A phenylalanine at the end of a helix, flanked by lysines, marked the binding site on the target, a flavodoxin domain-containing protein from Eubacteriales. The design was an 83-residue, three-helix minibinder. All structures and binding outcomes described here were computed rather than measured.

Target sequence: MCTLIAYGSNNGITKNLAMSLSEKLDSEVDVRNTKYNSSFYLDKYENVLIGINLEDGEISTEIQRFIENNIEEFKFKKLGFFTVNKDEKQINYIDNNLPKEFTGLINFEEHFKKEDEEKIYNFVDVLNNNLALAYN

Starting design: DGRLRRAASRAMDRLVREKAEARAAGTLDDAPFRRKHDRLREKYLEYRARLRALRRRGLGRDRRYSDELELRLRRALDRALDD

Predicted starting complex, target first:
């Protein structure tokens, strides 16, 4: 059983948060940058977290394509997304411009202002209590 | 297998619509919605496993067995949505 953490930006802050989550989750975690592969097989992942960032004020094309290409698979997974260093207007923009099918499937959502250790641990606790961890 | 998946996908679509309606009405409670979603996923996985077991026995091409599994899955999905 694996968790996928996918992000689609050159933003090192989003990558660093994804790596921090991966180190703390009980699940085995793969971290992927979707700029290089947005159509690989998701069969081994019961859980998917997506790091969403804005490029030039818009959700990155690679993340949008990743979501759109895999929306049917996402229906059968535990699904979440997170942002880093986004203000309230940016979070509202993201919520309004993600596909409604995707936002309707979200089990977990968190918005980090910076590397906030307490918030990271709290989110990890939520995830570890709610992700599919069946190894058998 | 494709038929079981499509039936489950349609049930997930109905759940998403119900969530959107609850949000618009100001009555959304995330926990029951998450439990319904988990239940739908669990039912799909259960019936997919049963179909795969039939295939290992060489019965996967017999439409009587696969049609019966699909019917039972549809009923289970409807019950999970109605709770």
């Amino acid at each position: 059983m694996c968790t996928l953490i996918a992000y689609g930006s050159n933003n090192g802050i989003t990558k660093n948060l994804a790596m921090s989550l991966s180190e703390k989750l009980d699940s085995e975690v793969d971290v992927r940058n979707t700029k290089y592969n947005s159509s690989f097989y998701l069969d081994k992942y019961e859980n998917v977290l997506i790091g969403i960032n804005l490029e030039d004020g818009e959700i990155s094309t690679e993340i949008q394509r990743f979501i759109e290409n895999n929306i049917e698979e996402f229906k059968f997974k535990k699904l979440g997304f997170f942002t880093v260093n986004k203000d309230e207007k940016q979070i509202n923009y993201i919520d309004n411009n993600l596909p409604k099918e995707f936002t309707g499937l979200i089990n977990f959502e968190e918005h980090f202002k910076k590397e906030d250790e307490e918030k990271i641990y709290n989110f990890v606790d939520v995830l570890n209590n709610n992700l599919a961890l069946a190894y058998n | 297998d494709g038929r079981l998946r499509r039936a489950a996908s349609r049930a997930m679509d109905r759940l998403v619509r119900e969530k959107a309606e609850a949000r618009a009405a100001g009555t959304l409670d995330d926990a029951p919605f998450r439990r319904k979603h988990d239940r739908l996923r669990e039912k799909y996985l259960e019936y997919r496993a049963r179909l795969r077991a039939l295939r290992r026995r060489g019965l996967g091409r017999d439409r009587r067995y696969s049609d019966e599994l699909e019917l039972r899955l549809r009923r289970a999905l409807d019950r999970a949505l109605d709770d």

At the outset, the binder's R5, A8 and M12 in helix 1 and R41 and Y44 in helix 2 surrounded that phenylalanine, target F76. Each round altered the working design, the best found up to that point.

Round 1 introduced L45F and gave a prediction of better binding. In helix 2, L45 had made no lasting contact, whereas the larger ring just grazed target F76 and Y135, perhaps extending the nonpolar interface. Binder H37 also settled against target L105, while binder D38 lost its salt bridge to target K78. The change was kept.

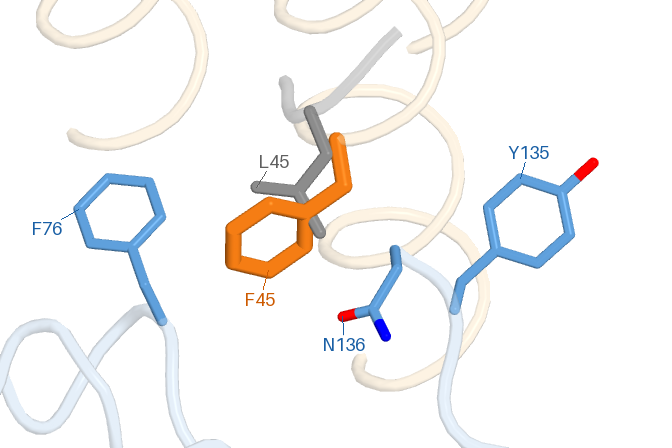
L45F near target F76, Y135 and N136, with the old side chain in gray, the new one in orange and target residues in blue. In every panel, a dashed line is a polar contact in that particular model; the text goes by what most predictions agree on, which may be fewer bonds.

In round 2, R6E/R34Y was computed to be inconsequential. Position 6, in helix 1, engaged the target with neither side chain. In helix 2, R34 had rested against target N107, and the tyrosine reached I106 as well. Binder D38 regained its salt bridge, but these additions brought no net benefit, and the pair was dropped.

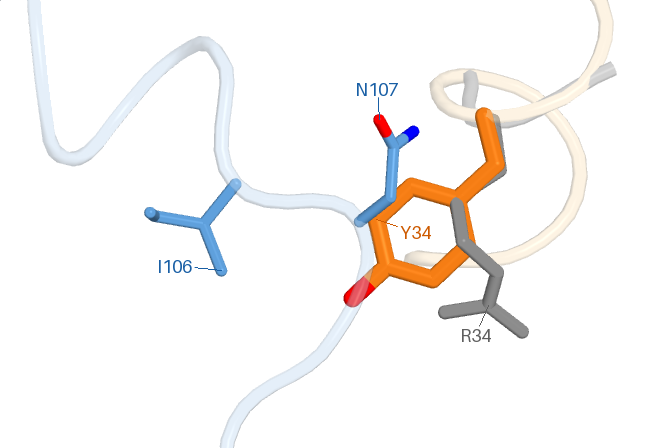
R34Y beside target I106 and N107.

With P32Y/R34Y/D82N in place in round 3, predicted binding was stronger. This time Y34 hydrogen-bonded to target K78 and lay against N107 and F108, and the D38 salt bridge returned. Positions 32 (helix 2) and 82 (helix 3) made no persistent contact before or after, although replacing proline may have altered the helix carrying Y34. No single change could be credited, and all three were carried forward.

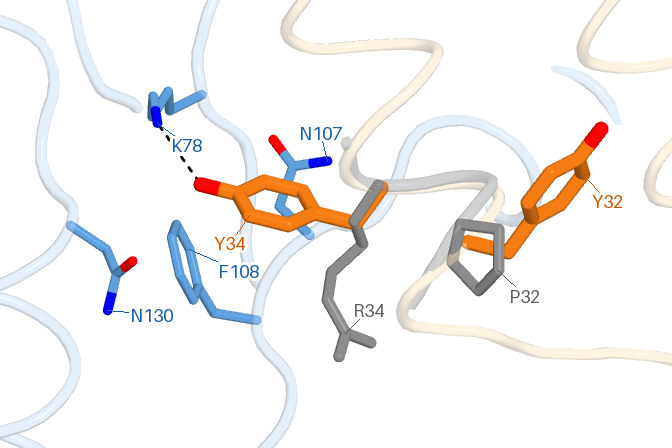
R34Y and P32Y, shown with target K78, N107, F108 and N130.

The calculation for S9W/V16Q/H37F in round 4 indicated much weaker binding. The variant could not be placed reliably on the target. Previously, S9 had hydrogen-bonded to target E72 and K75, V16 had covered G104 and L105, and H37 had bonded to the K75 backbone. Bulky rings at two polar contacts and an amide at a nonpolar one were all plausible liabilities. The set was discarded.

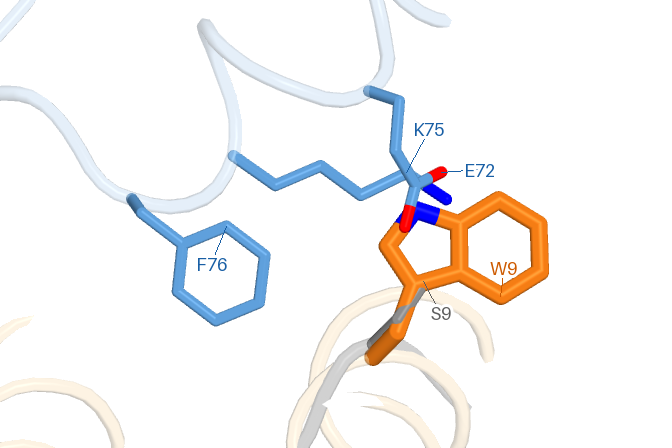
S9W overlaid on the earlier design's pose, with target E72, K75 and F76.

When R3A/R56E was introduced in round 5, modelled binding improved. Neither position, in helices 1 and 2 respectively, held a contact before or after, so contacts did not explain the gain. Lower positive charge may have suited a lysine-rich site. Both changes joined the working design.

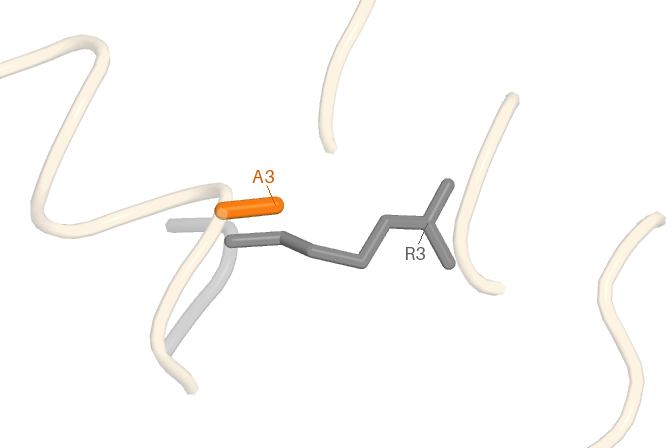
R3A, with no target residue close enough to be drawn.

Following Y34H in round 6, predicted binding was reduced. In the working design, Y34 bonded to target K78 and spanned N107, F108 and N130. Histidine retained N107 and bonded to the I106 backbone, but appeared too short for the other partners. Binder H37 also lost a hydrogen bond to target N107. Tyrosine was retained.

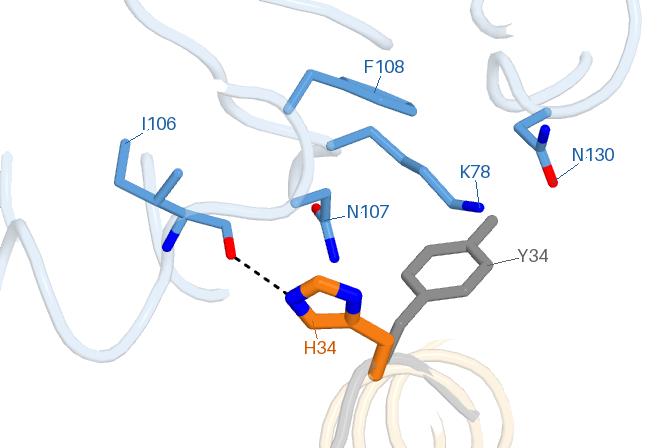
Y34H among target K78, I106, N107, F108 and N130.

For R5W in round 7, the prediction was far worse binding. Tryptophan still touched target F76 and added E72, but could not replace the arginine's salt bridge to E73. Hydrogen bonds from binder S9 to target E72 and from binder K19 to the G104 backbone also disappeared. Added bulk seemed a poor exchange for charge pairing, and R5 stayed.

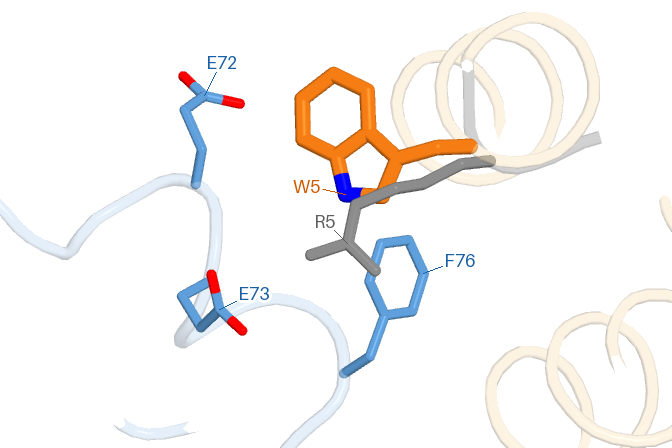
R5W next to target E72, E73 and F76.

In round 8, M12Q/K19R/H37F was computed to be highly detrimental. No dependable bound arrangement emerged. M12 had lain against target K75 and F76, K19 had bonded to the backbone of G104 and I106, and H37 had bonded to the K75 backbone and N107. Glutamine made a nonpolar contact polar, arginine reshaped a hydrogen-bond donor, and phenylalanine removed one. Their effects could not be separated, and none was kept.

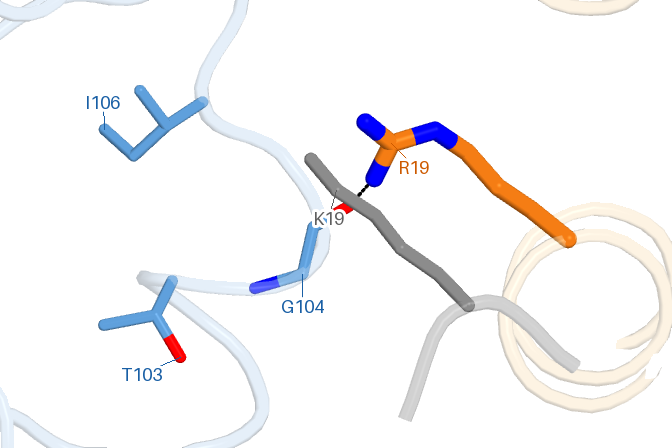
K19R near target T103, G104 and I106.

With M12D/H37Y in place in round 9, expected binding was much weaker than for the working design. The model again found no convincing placement. Aspartate would put a charge where methionine had covered target F76, and tyrosine may have been too long to reproduce the histidine's hydrogen bonds. The pair was set aside.

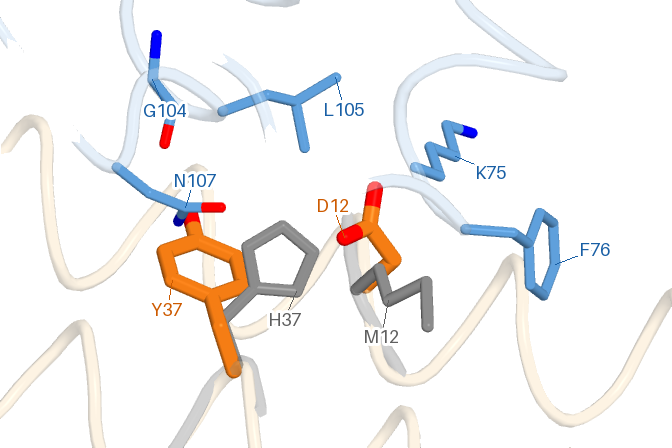
H37Y and M12D overlaid on the earlier design's pose, with target K75, F76, G104, L105 and N107.

The calculation for R5K/Y34L/F45H in round 10 pointed to far weaker binding. K5 preserved the arginine's contacts with target E73 and F76, and H45, replacing a marginal contact, bonded to the F76 backbone and met Y135. L34 kept only N107, giving up K78, F108 and N130. That was the most visible loss, though it was not isolated here. The variant was rejected.

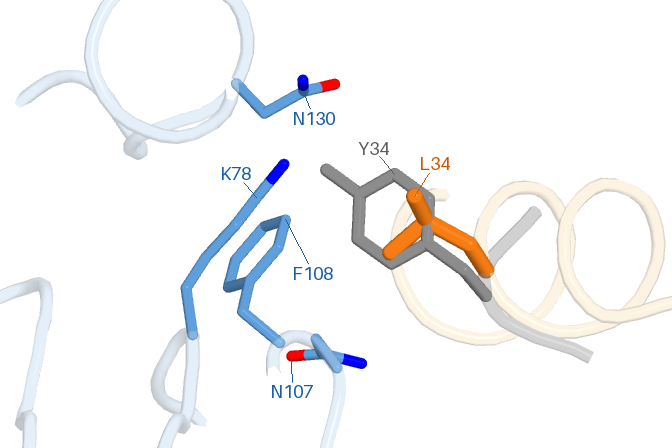
Y34L with target K78, N107, F108 and N130.

When M12F/R41K was introduced in round 11, predicted binding weakened sharply. F12 touched target K75 and F76, as methionine had. R41 had stretched along target F76, K77 and K78, bonding to the K77 backbone and N107, whereas lysine retained only F76. Binder K19 and H37 also lost bonds to target G104 and N107, respectively. Arginine's branched tip probably mattered beyond its charge, although F12 may have shared the cost. Neither change was adopted.

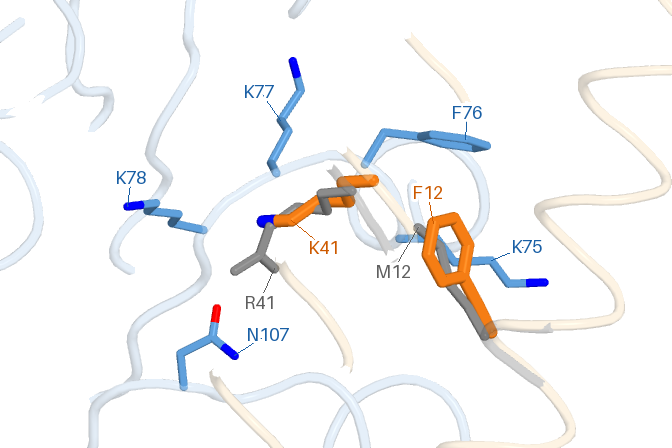
R41K and M12F beside target K75, F76, K77, K78 and N107.

Following Y34V in round 12, modelled binding declined. Valine, short and without a hydroxyl, reached only target N107. Binder K19 lost both backbone bonds and H37 its bond to N107, suggesting that tyrosine also steadied neighboring contacts. Y34 remained.

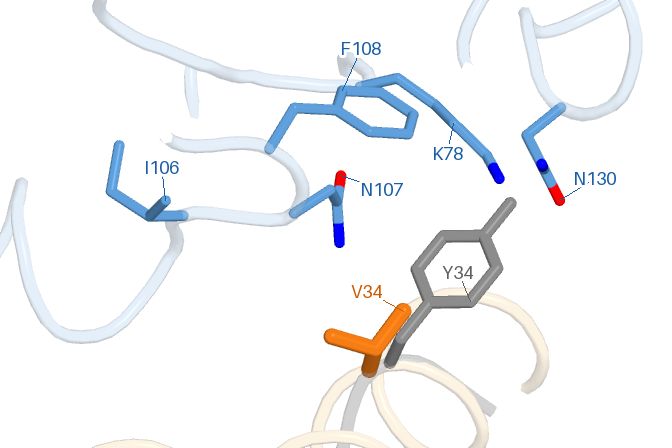
Y34V amid target K78, I106, N107, F108 and N130.

For D13G/Y44H in round 13, the forecast was much poorer binding. Glycine removed the salt bridge to target K75 and may have loosened helix 1. H44 still met target F76, but with a smaller, more polar ring. Bonds from binder K19 to target I106 and from H37 to N107 were also lost. The working design stood.

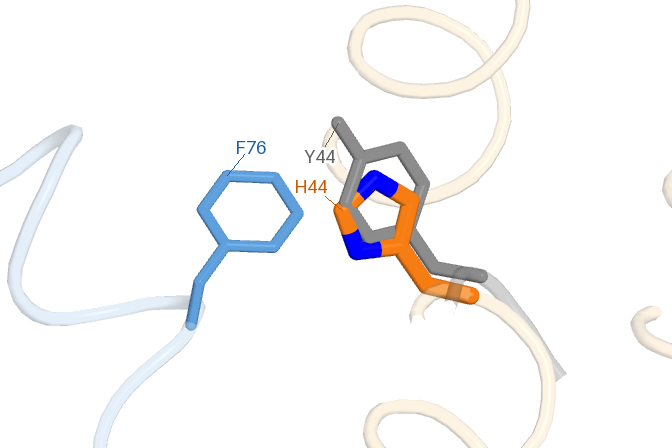
Y44H against target F76.

In round 14, L28Y was computed to make little difference. Neither side chain at this binder loop position engaged the target, and the loss of the bond from binder K19 to target I106 carried no evident cost. The change was not taken up.

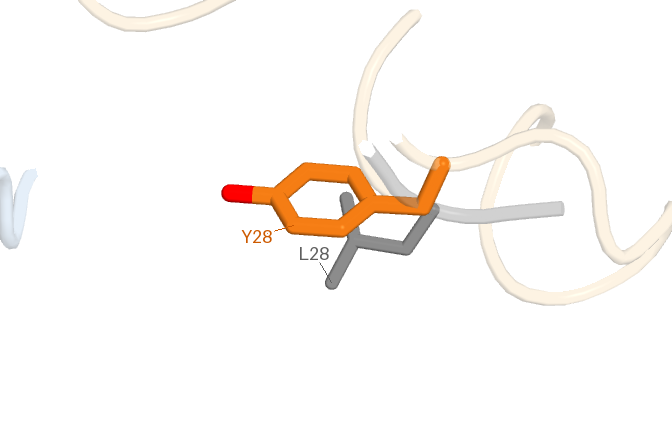
L28Y, with no target residue near enough to appear.

With V16A/Y34A in place in round 15, predicted binding was far weaker. A16 kept target G104 but lost L105, and A34 only brushed N107. Binder K19, H37 and R41 lost contacts with target G104, N107 and K78, respectively. Shortening both side chains probably left this side of the site poorly filled, and the pair was discarded.

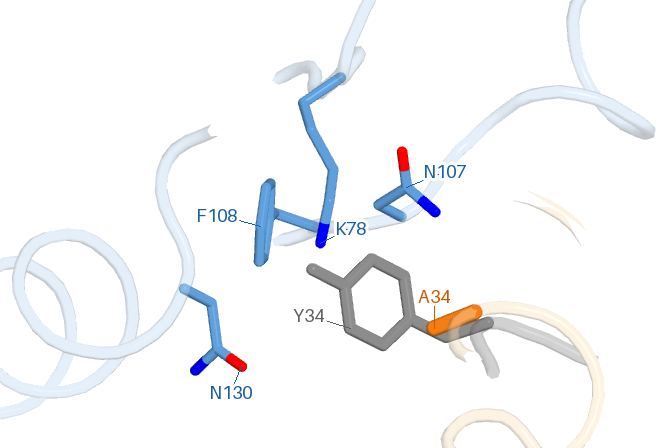
Y34A facing target K78, N107, F108 and N130.

The calculation for L51M in round 16 indicated essentially unaltered binding. This helix 2 position stayed out of the interface with either nonpolar side chain, and leucine was kept.

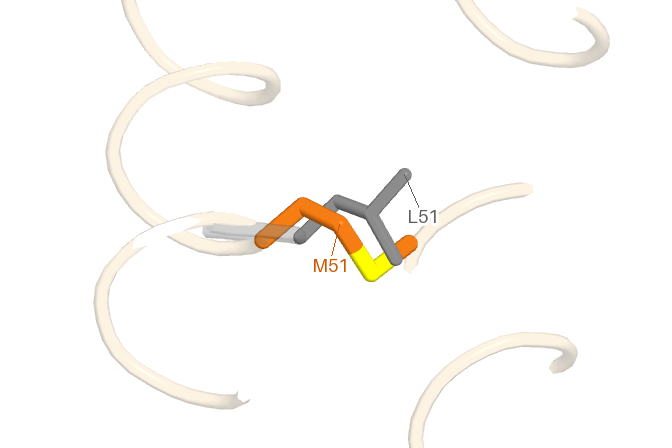
L51M, with no target residue within drawing range.

When H37F was introduced alone in round 17, expected binding weakened. Phenylalanine still lay against target L105 but could not hydrogen-bond to the K75 backbone or N107. Binder R41 took up a bond to the K75 backbone, and Y34 replaced it in packing against target K78, without making up the deficit. The decline was smaller than in rounds 4 and 8, suggesting that the accompanying changes had contributed there. H37 was retained.

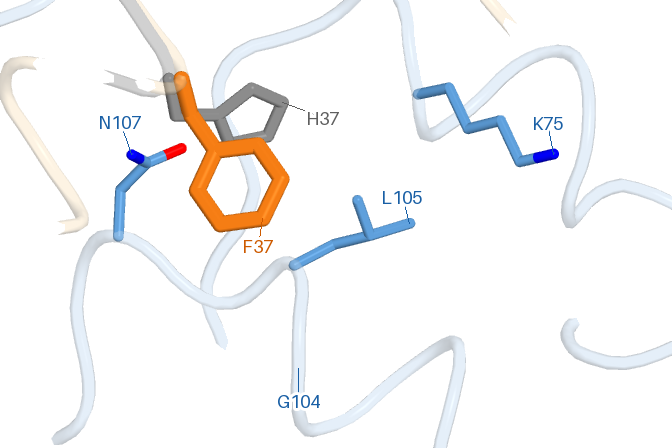
H37F near target K75, G104, L105 and N107.

The best design overall came from round 5 and carried R3A/P32Y/R34Y/L45F/R56E/D82N. It was predicted to bind far better than the starting design, with a confidently modelled interface.

Final design: DGALRRAASRAMDRLVREKAEARAAGTLDDAYFYRKHDRLREKYFEYRARLRALRERGLGRDRRYSDELELRLRRALDRALND

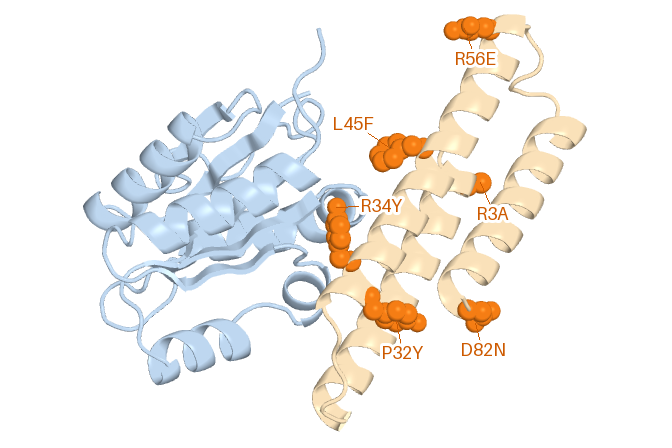
The final complex, with the target in pale blue, the binder in pale orange and side chains that differ from the start as orange spheres.

Taken together, the predictions favored a binder that enclosed target F76 with R5, A8, M12, R41 and Y44, had phenylalanine nearby at 45, and covered target G104 and L105 with V16. Around this core they favored complementary charges, with binder R5, D13 and D38 opposite target E73, K75 and K78. Hydrogen bonds came from binder S9 to target E72 and K75, K19 to the G104 and I106 backbone, and R41 to the K77 backbone and N107.

Single changes gave the clearest guidance. The models preferred a long, positive side chain at binder position 5, a ring long enough to reach target F108 and bond to K78 at 34, and a compact, hydrogen-bonding ring at 37. They disfavored tryptophan at 5, shorter side chains at 34 and phenylalanine at 37. Evidence from combined changes was less certain, but argued against bulk at 9, polar or charged residues at 12, glycine at 13, a smaller or polar residue at 16, lysine at 41 and histidine at 44.